The binder covered a largely helical surface of the Protein NO VEIN C-terminal domain-containing protein from Actinomycetes, where nonpolar side chains lay among charged ones, and reached onto an adjoining loop. It was a nanobody (VHH) of 118 residues, numbered here sequentially rather than by an antibody scheme. All structures and outcomes below were computed predictions, not laboratory measurements.

Target sequence: MANSEVERIAIEYVMALERAAGRRPEDVHLQGEPYDIASPPRKIEVKAFGGSARGAAIPLEDRQFQAAREDPDNYYVYVVDNVAREQNATEIRVLHGRALQDLLDRARPHITYWPTFRTGDYDRINHGID

Starting binder: DVQLVESGGGLVQPGGSLRLSCVASGFTFSDYRMGWVRQAPGKGLEWVSEILKSGLTVYADSVKGRFAISRDNAKNTLYLQMNRLKPEDTAVYYCARGETRSYYFDYAGQGTQVTVSS

Predicted complex (target, then binder):
Amino acid sequence: MANSEVERIAIEYVMALERAAGRRPEDVHLQGEPYDIASPPRKIEVKAFGGSARGAAIPLEDRQFQAAREDPDNYYVYVVDNVAREQNATEIRVLHGRALQDLLDRARPHITYWPTFRTGDYDRINHGID
Amino acid sequence: DVQLVESGGGLVQPGGSLRLSCVASGFTFSDYRMGWVRQAPGKGLEWVSEILKSGLTVYADSVKGRFAISRDNAKNTLYLQMNRLKPEDTAVYYCARGETRSYYFDYAGQGTQVTVSS
């Protein structure tokens, strides 16, 4: 099962659980928000795993990390795991409030640089090593 | 022309069972989440259950463990198996369709009456 399909199934599942709880969730992950689902008052980031999330890293983009710090009462991280396993194996754990903030306090930033080899530079630079 | 046609309702004693069916047409059934909502006499609509495109199911607390939702995409049909029925389950049951990105159902059928009475 592809990672993108795991994420989609997890988001759809969280949407359904929010409807069952009587909230009005909206999928906002394509709208530039630092979370996947707006389910007032909850701002929900979904972290999806095909297998178990036990002991797994839960990466947050800088914008997501800052949003979780800025609005600790309403920012939630829903961890959905075992999505790629047999039907009904899927589990969900909710990080919110003090539990989420404690986890964030332990987080270390992981910085990567992604410069673009622009076409102008590519065309100008001769290949070869001398 | 979206159409949802429910059947299988009726009168049943407490503790009994019924199986509701909903035949869908006018849209690609497998592309939608499907669900059941009910309306008891003099009450508002109550969300009962839904089944996602993935086959994952979700239930209201009041029916969990007693009702089982299922779908057969080859037959464009949604089902609700209702077991251990109680008088408070008495309602008109509507089959409903929804897009995965919205919180609401956008179409519902005409409904089928379920009456649970001694």

At the start, binder W47, L52, S54, L56 and V58 lay over the target's helical residues I9, Y13, A16, L17 and A20. Binder E50 and K53 formed salt bridges with target R19 and E12, respectively, while R101 and Y103 in the binder's CDR3 met the target loop from R24 to D27. Each trial mutated the best design so far, called the incumbent.

## Trial 1: V58K/S102K/Y103Q

V58K/S102K/Y103Q on the binder sent predicted binding far below the incumbent's. Binder V58 had rested on target Y13, A16 and L17, S102 had made a backbone hydrogen bond to target R19, and Y103 had covered target R24 and P25. The variant could not be placed reliably. A lysine on a nonpolar patch was a plausible cause, but the three mutations could not be separated.

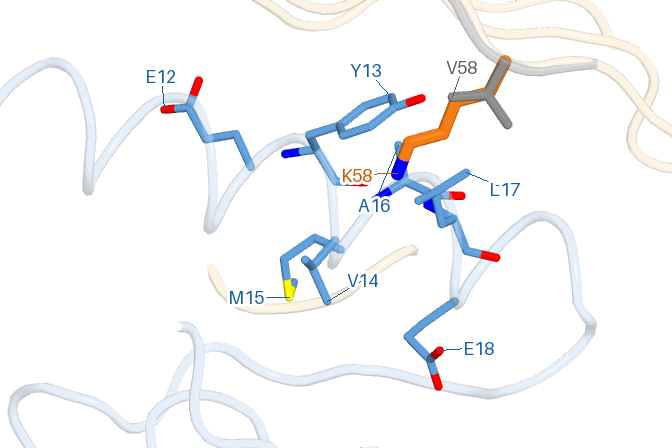
V58K laid onto the earlier pose near target Y13, A16 and L17, with the old side chain gray, the new one orange and target residues blue. Throughout, dashed lines are the polar contacts of just the one model drawn; the text follows the consensus of the predictions, so the two can differ.

## Trial 2: V58W

V58W was predicted to be strongly unfavorable for binding. No dependable pose emerged, even though tryptophan kept the position hydrophobic. The space against target Y13, A16 and L17 probably suited a compact valine and could not take a double ring.

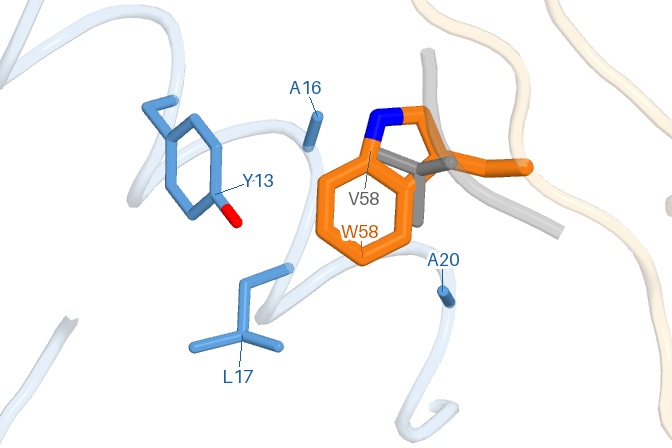
V58W beside target Y13, A16, L17 and A20.

## Trial 3: L56G

After L56G, the binder showed a large loss in predicted affinity. Glycine removed the side chain that had leaned on target Y13, and the binder's placement became uncertain. Lost nonpolar contact was the likely reason, perhaps along with a more flexible backbone.

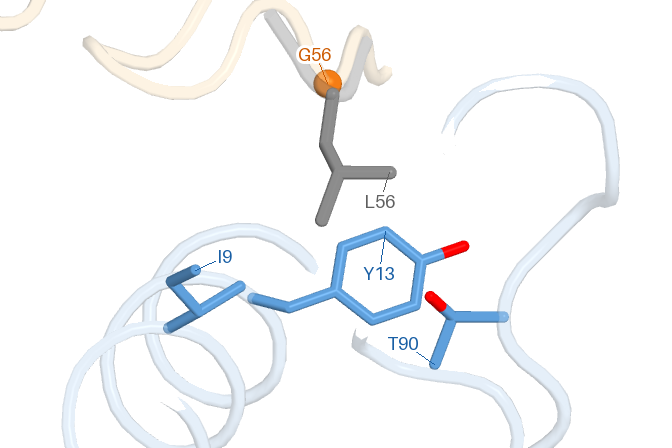
L56G with target I9, Y13 and T90.

## Trial 4: Y103E

The modelled interaction between the target and the Y103E variant suffered. The tyrosine had lain against target R24 and P25, whereas the glutamate variant had no well-defined pose. An acid might seem a natural partner for R24, but this site appeared to value a broad ring over an opposite charge.

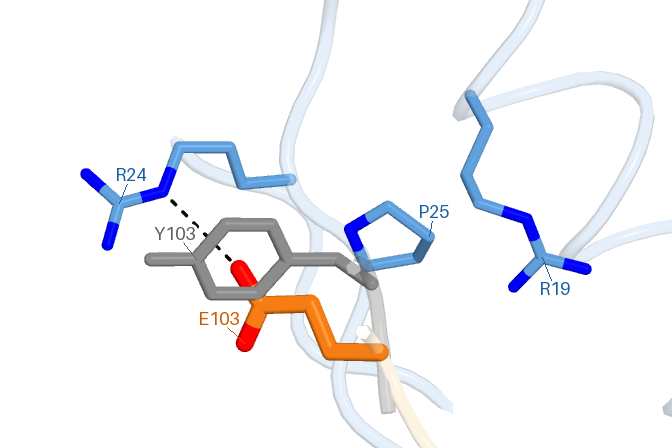
Y103E near target R19, R24 and P25.

## Trial 5: R33Y

According to the prediction, R33Y made the binder better at holding the target. Binder R33 had pressed against target R19, putting two positive charges together. Tyrosine kept the contact and presumably relieved the repulsion. Binder E50 now also lay against R19, R101 gained a backbone-to-backbone hydrogen bond with target D27, and S102 bonded to target E26, although E50 and V58 lost contact with target A16. This variant became the incumbent.

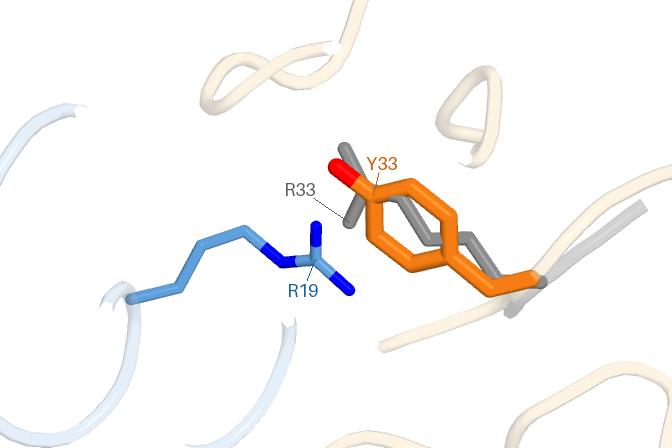
R33Y next to target R19.

## Trial 6: T100S

T100S on the binder left predicted binding about level with the incumbent's. Threonine had only grazed target E12 and M15. Serine settled against E12, while a backbone hydrogen bond from binder G55 to target Q87 disappeared. These small changes may have cancelled, and the mutation was not kept.

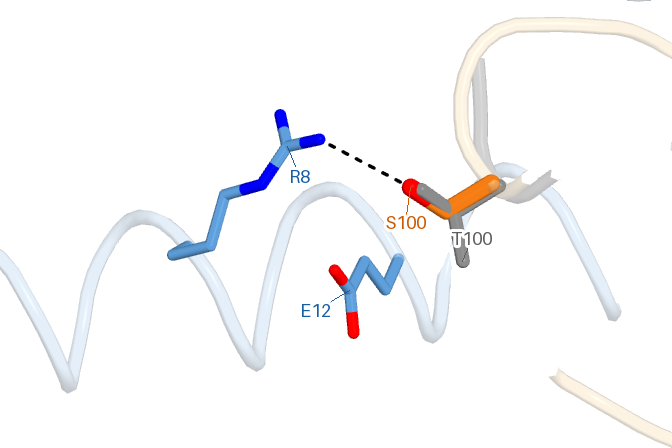
T100S with target R8 and E12.

## Trial 7: Y103F

Y103F was computed to be unfavorable for binding. In the incumbent, the tyrosine touched target R24, P25 and E26 and shared a backbone hydrogen bond with P25. Phenylalanine retained only the packing with R24 and P25, and binder S102 lost its bond to E26. New contacts from binder S54 to target Q87 and from V58 to target A16 did not compensate. The hydroxyl may have helped seat CDR3 along the target loop.

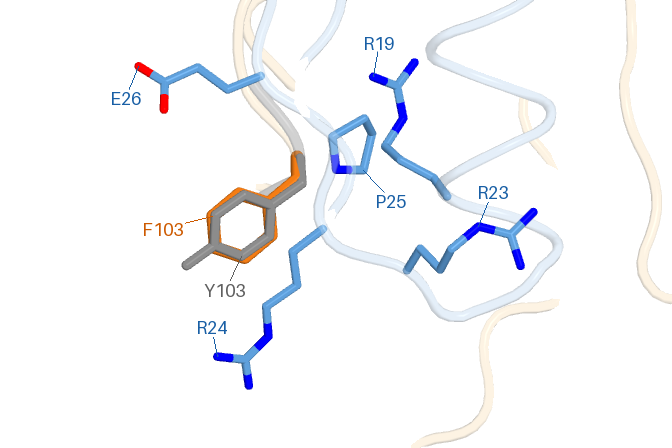
Y103F beside target R19 and the stretch from R23 to E26.

## Trial 8: K53R/T100S/R101T

After K53R/T100S/R101T, the binder showed a gain in predicted affinity, and all three mutations were carried forward. Binder R53 kept the salt bridge to target E12 and remained near the like charge of target R8. S100 rested on E12, and T101 preserved the packing and backbone pairing with target D27, though it lacked the arginine's additional hydrogen bond. Binder L52 lost contact with E12, and S102 lost its bond to target E26. These contacts did not explain the gain, and no single mutation could be credited.

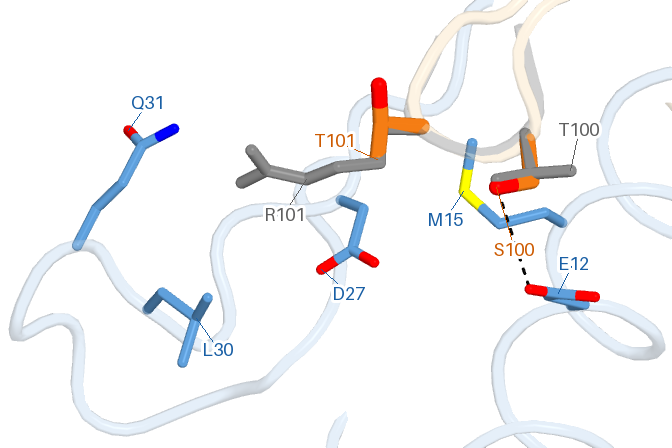
R101T and T100S with target E12, M15, D27, L30 and Q31.

## Trial 9: E50F/R53E/T101K

The predicted interaction between the target and the E50F/R53E/T101K variant suffered badly, and no trustworthy pose remained. E50F removed the acid paired with target R19, R53E set a negative charge opposite target E12, and T101K changed the residue beside target D27. Losing both salt bridges was the likeliest explanation, although none of these mutations was tested alone.

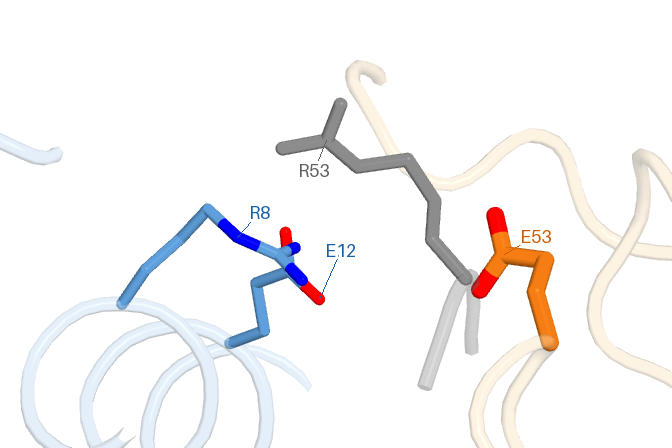
R53E near target R8 and E12.

## Trial 10: S54D/L56K/S102E

According to the prediction, S54D/L56K/S102E made the binder far worse at holding the target. Binder S54 had touched target I9, L56 had touched target Y13, and S102 had made a backbone hydrogen bond to target R19. With all three charged, the binder found no clear position. Burying charge against I9 and Y13 may have been costly, but each mutation's share was unknown.

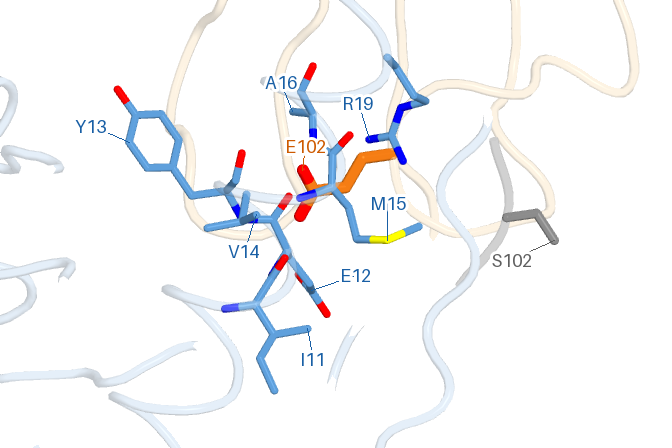
S102E laid onto the earlier pose, with target E12, M15, A16 and R19 among the residues drawn.

## Trial 11: Y103D

Y103D on the binder brought predicted binding sharply down. Aspartate made no lasting contact with the target, giving up the packing against R24, P25 and E26 and the backbone bond to P25. Binder L52 regained contact with target E12, to little avail. As with glutamate, an acid seemed unable to replace the ring's surface.

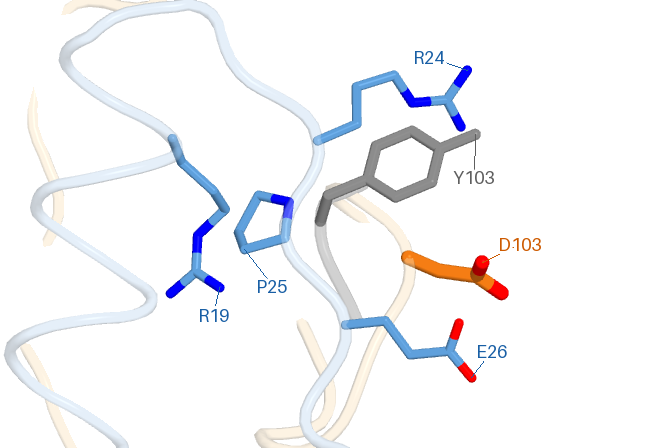
Y103D with target R19, R24, P25 and E26.

## Trial 12: R53W

R53W was predicted to be highly unfavorable for binding. It removed a like charge near target R8, but also the salt bridge to target E12, and the complex had no reliable arrangement. The bridge probably mattered more than the repulsion, though tryptophan's bulk could also have interfered.

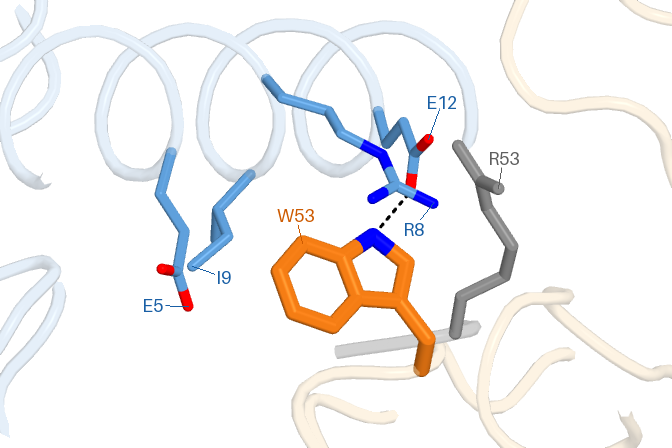
R53W among target E5, R8, I9 and E12.

## Trial 13: L56F

After L56F, the binder gained in predicted affinity over the incumbent. Leucine had reached only target Y13, whereas phenylalanine also met I9, Q87 and T90, and neighboring binder T57 gained a backbone hydrogen bond to Q87. The larger ring appeared to fill a site that leucine had only partly occupied. The mutation was kept.

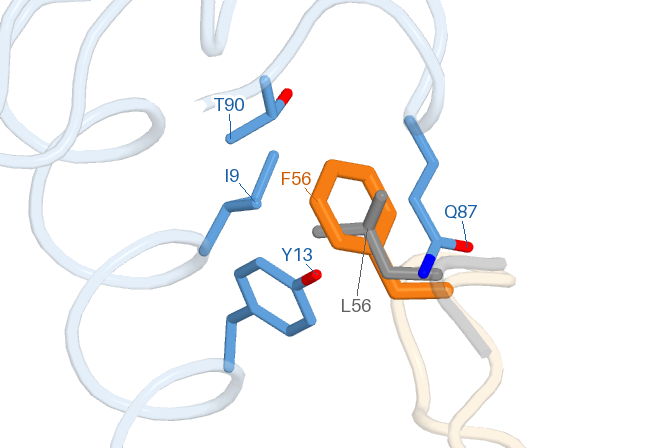
L56F with target I9, Y13, Q87 and T90.

## Trial 14: F56Q

The modelled interaction between the target and the F56Q variant suffered severely. Without the ring against target I9, Y13, Q87 and T90, the binder could not be positioned with confidence. Together with the glycine and leucine results, this suggested a need for nonpolar bulk that glutamine could not meet.

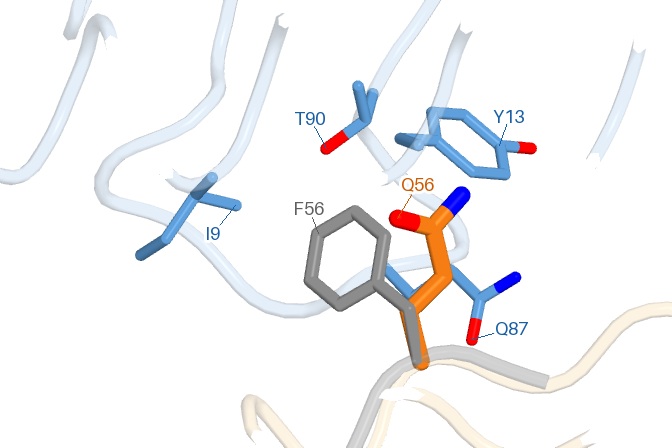
F56Q laid onto the earlier pose beside target I9, Y13, Q87 and T90.

## Trial 15: E50I/R53N/S102R

According to the prediction, E50I/R53N/S102R left the binder much worse at holding the target. The mutations removed the charged partners of target R19 and E12 and put an arginine at a position that had bonded to R19. No convincing pose resulted. Lost salt bridges and new repulsion were both plausible causes, but could not be told apart.

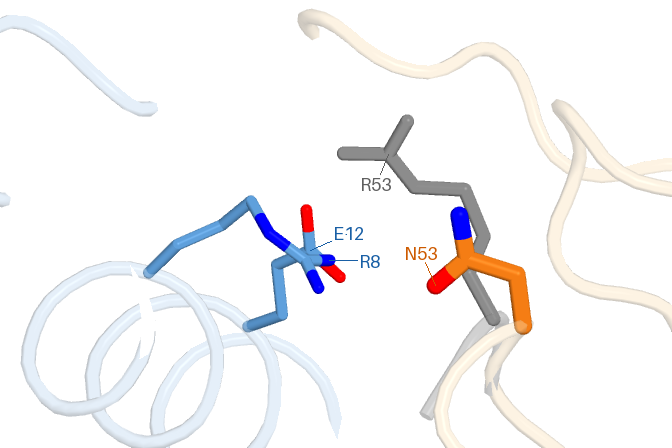
R53N laid onto the earlier pose near target R8 and E12.

## The resulting design

The best design came from trial 13 and carried R33Y/K53R/L56F/T100S/R101T. Its predicted binding was far better than the starting binder's, and its interface was modelled with confidence.

Final binder: DVQLVESGGGLVQPGGSLRLSCVASGFTFSDYYMGWVRQAPGKGLEWVSEILRSGFTVYADSVKGRFAISRDNAKNTLYLQMNRLKPEDTAVYYCARGESTSYYFDYAGQGTQVTVSS

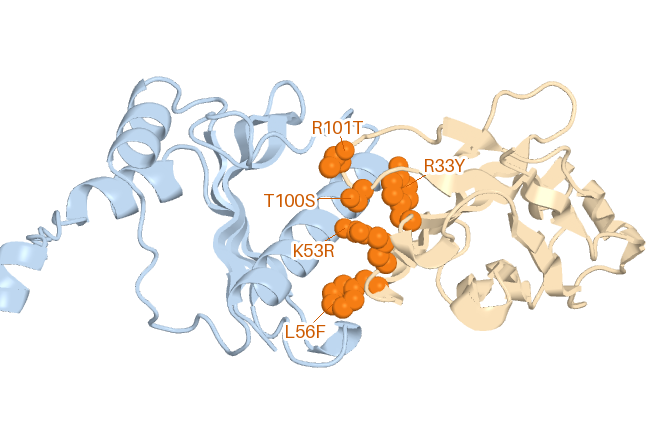
The final complex, with the target pale blue, the binder pale orange and side chains that differ from the start as orange spheres.

## What the target wanted

Over the target's nonpolar patch, the predictions favored hydrophobic side chains of matching size: phenylalanine at binder position 56, against target I9, Y13, Q87 and T90, and a compact valine at 58, against target Y13 and L17. They favored complementary charges alongside, with an acid at binder 50 for target R19 and a base at 53 for target E12, plus an uncharged tyrosine at 33 next to R19. Along the target loop they preferred tyrosine at binder 103, even over phenylalanine, while backbone pairing with target D27 held with either arginine or threonine at binder 101.

On the binder, the predictions argued against a positive charge at 33, glycine or a polar side chain at 56, tryptophan at 53 or 58, and acids at 103. Every variant that gave up a salt bridge to target E12 or R19 was predicted to bind far worse, although binder position 50 was only ever changed in combination.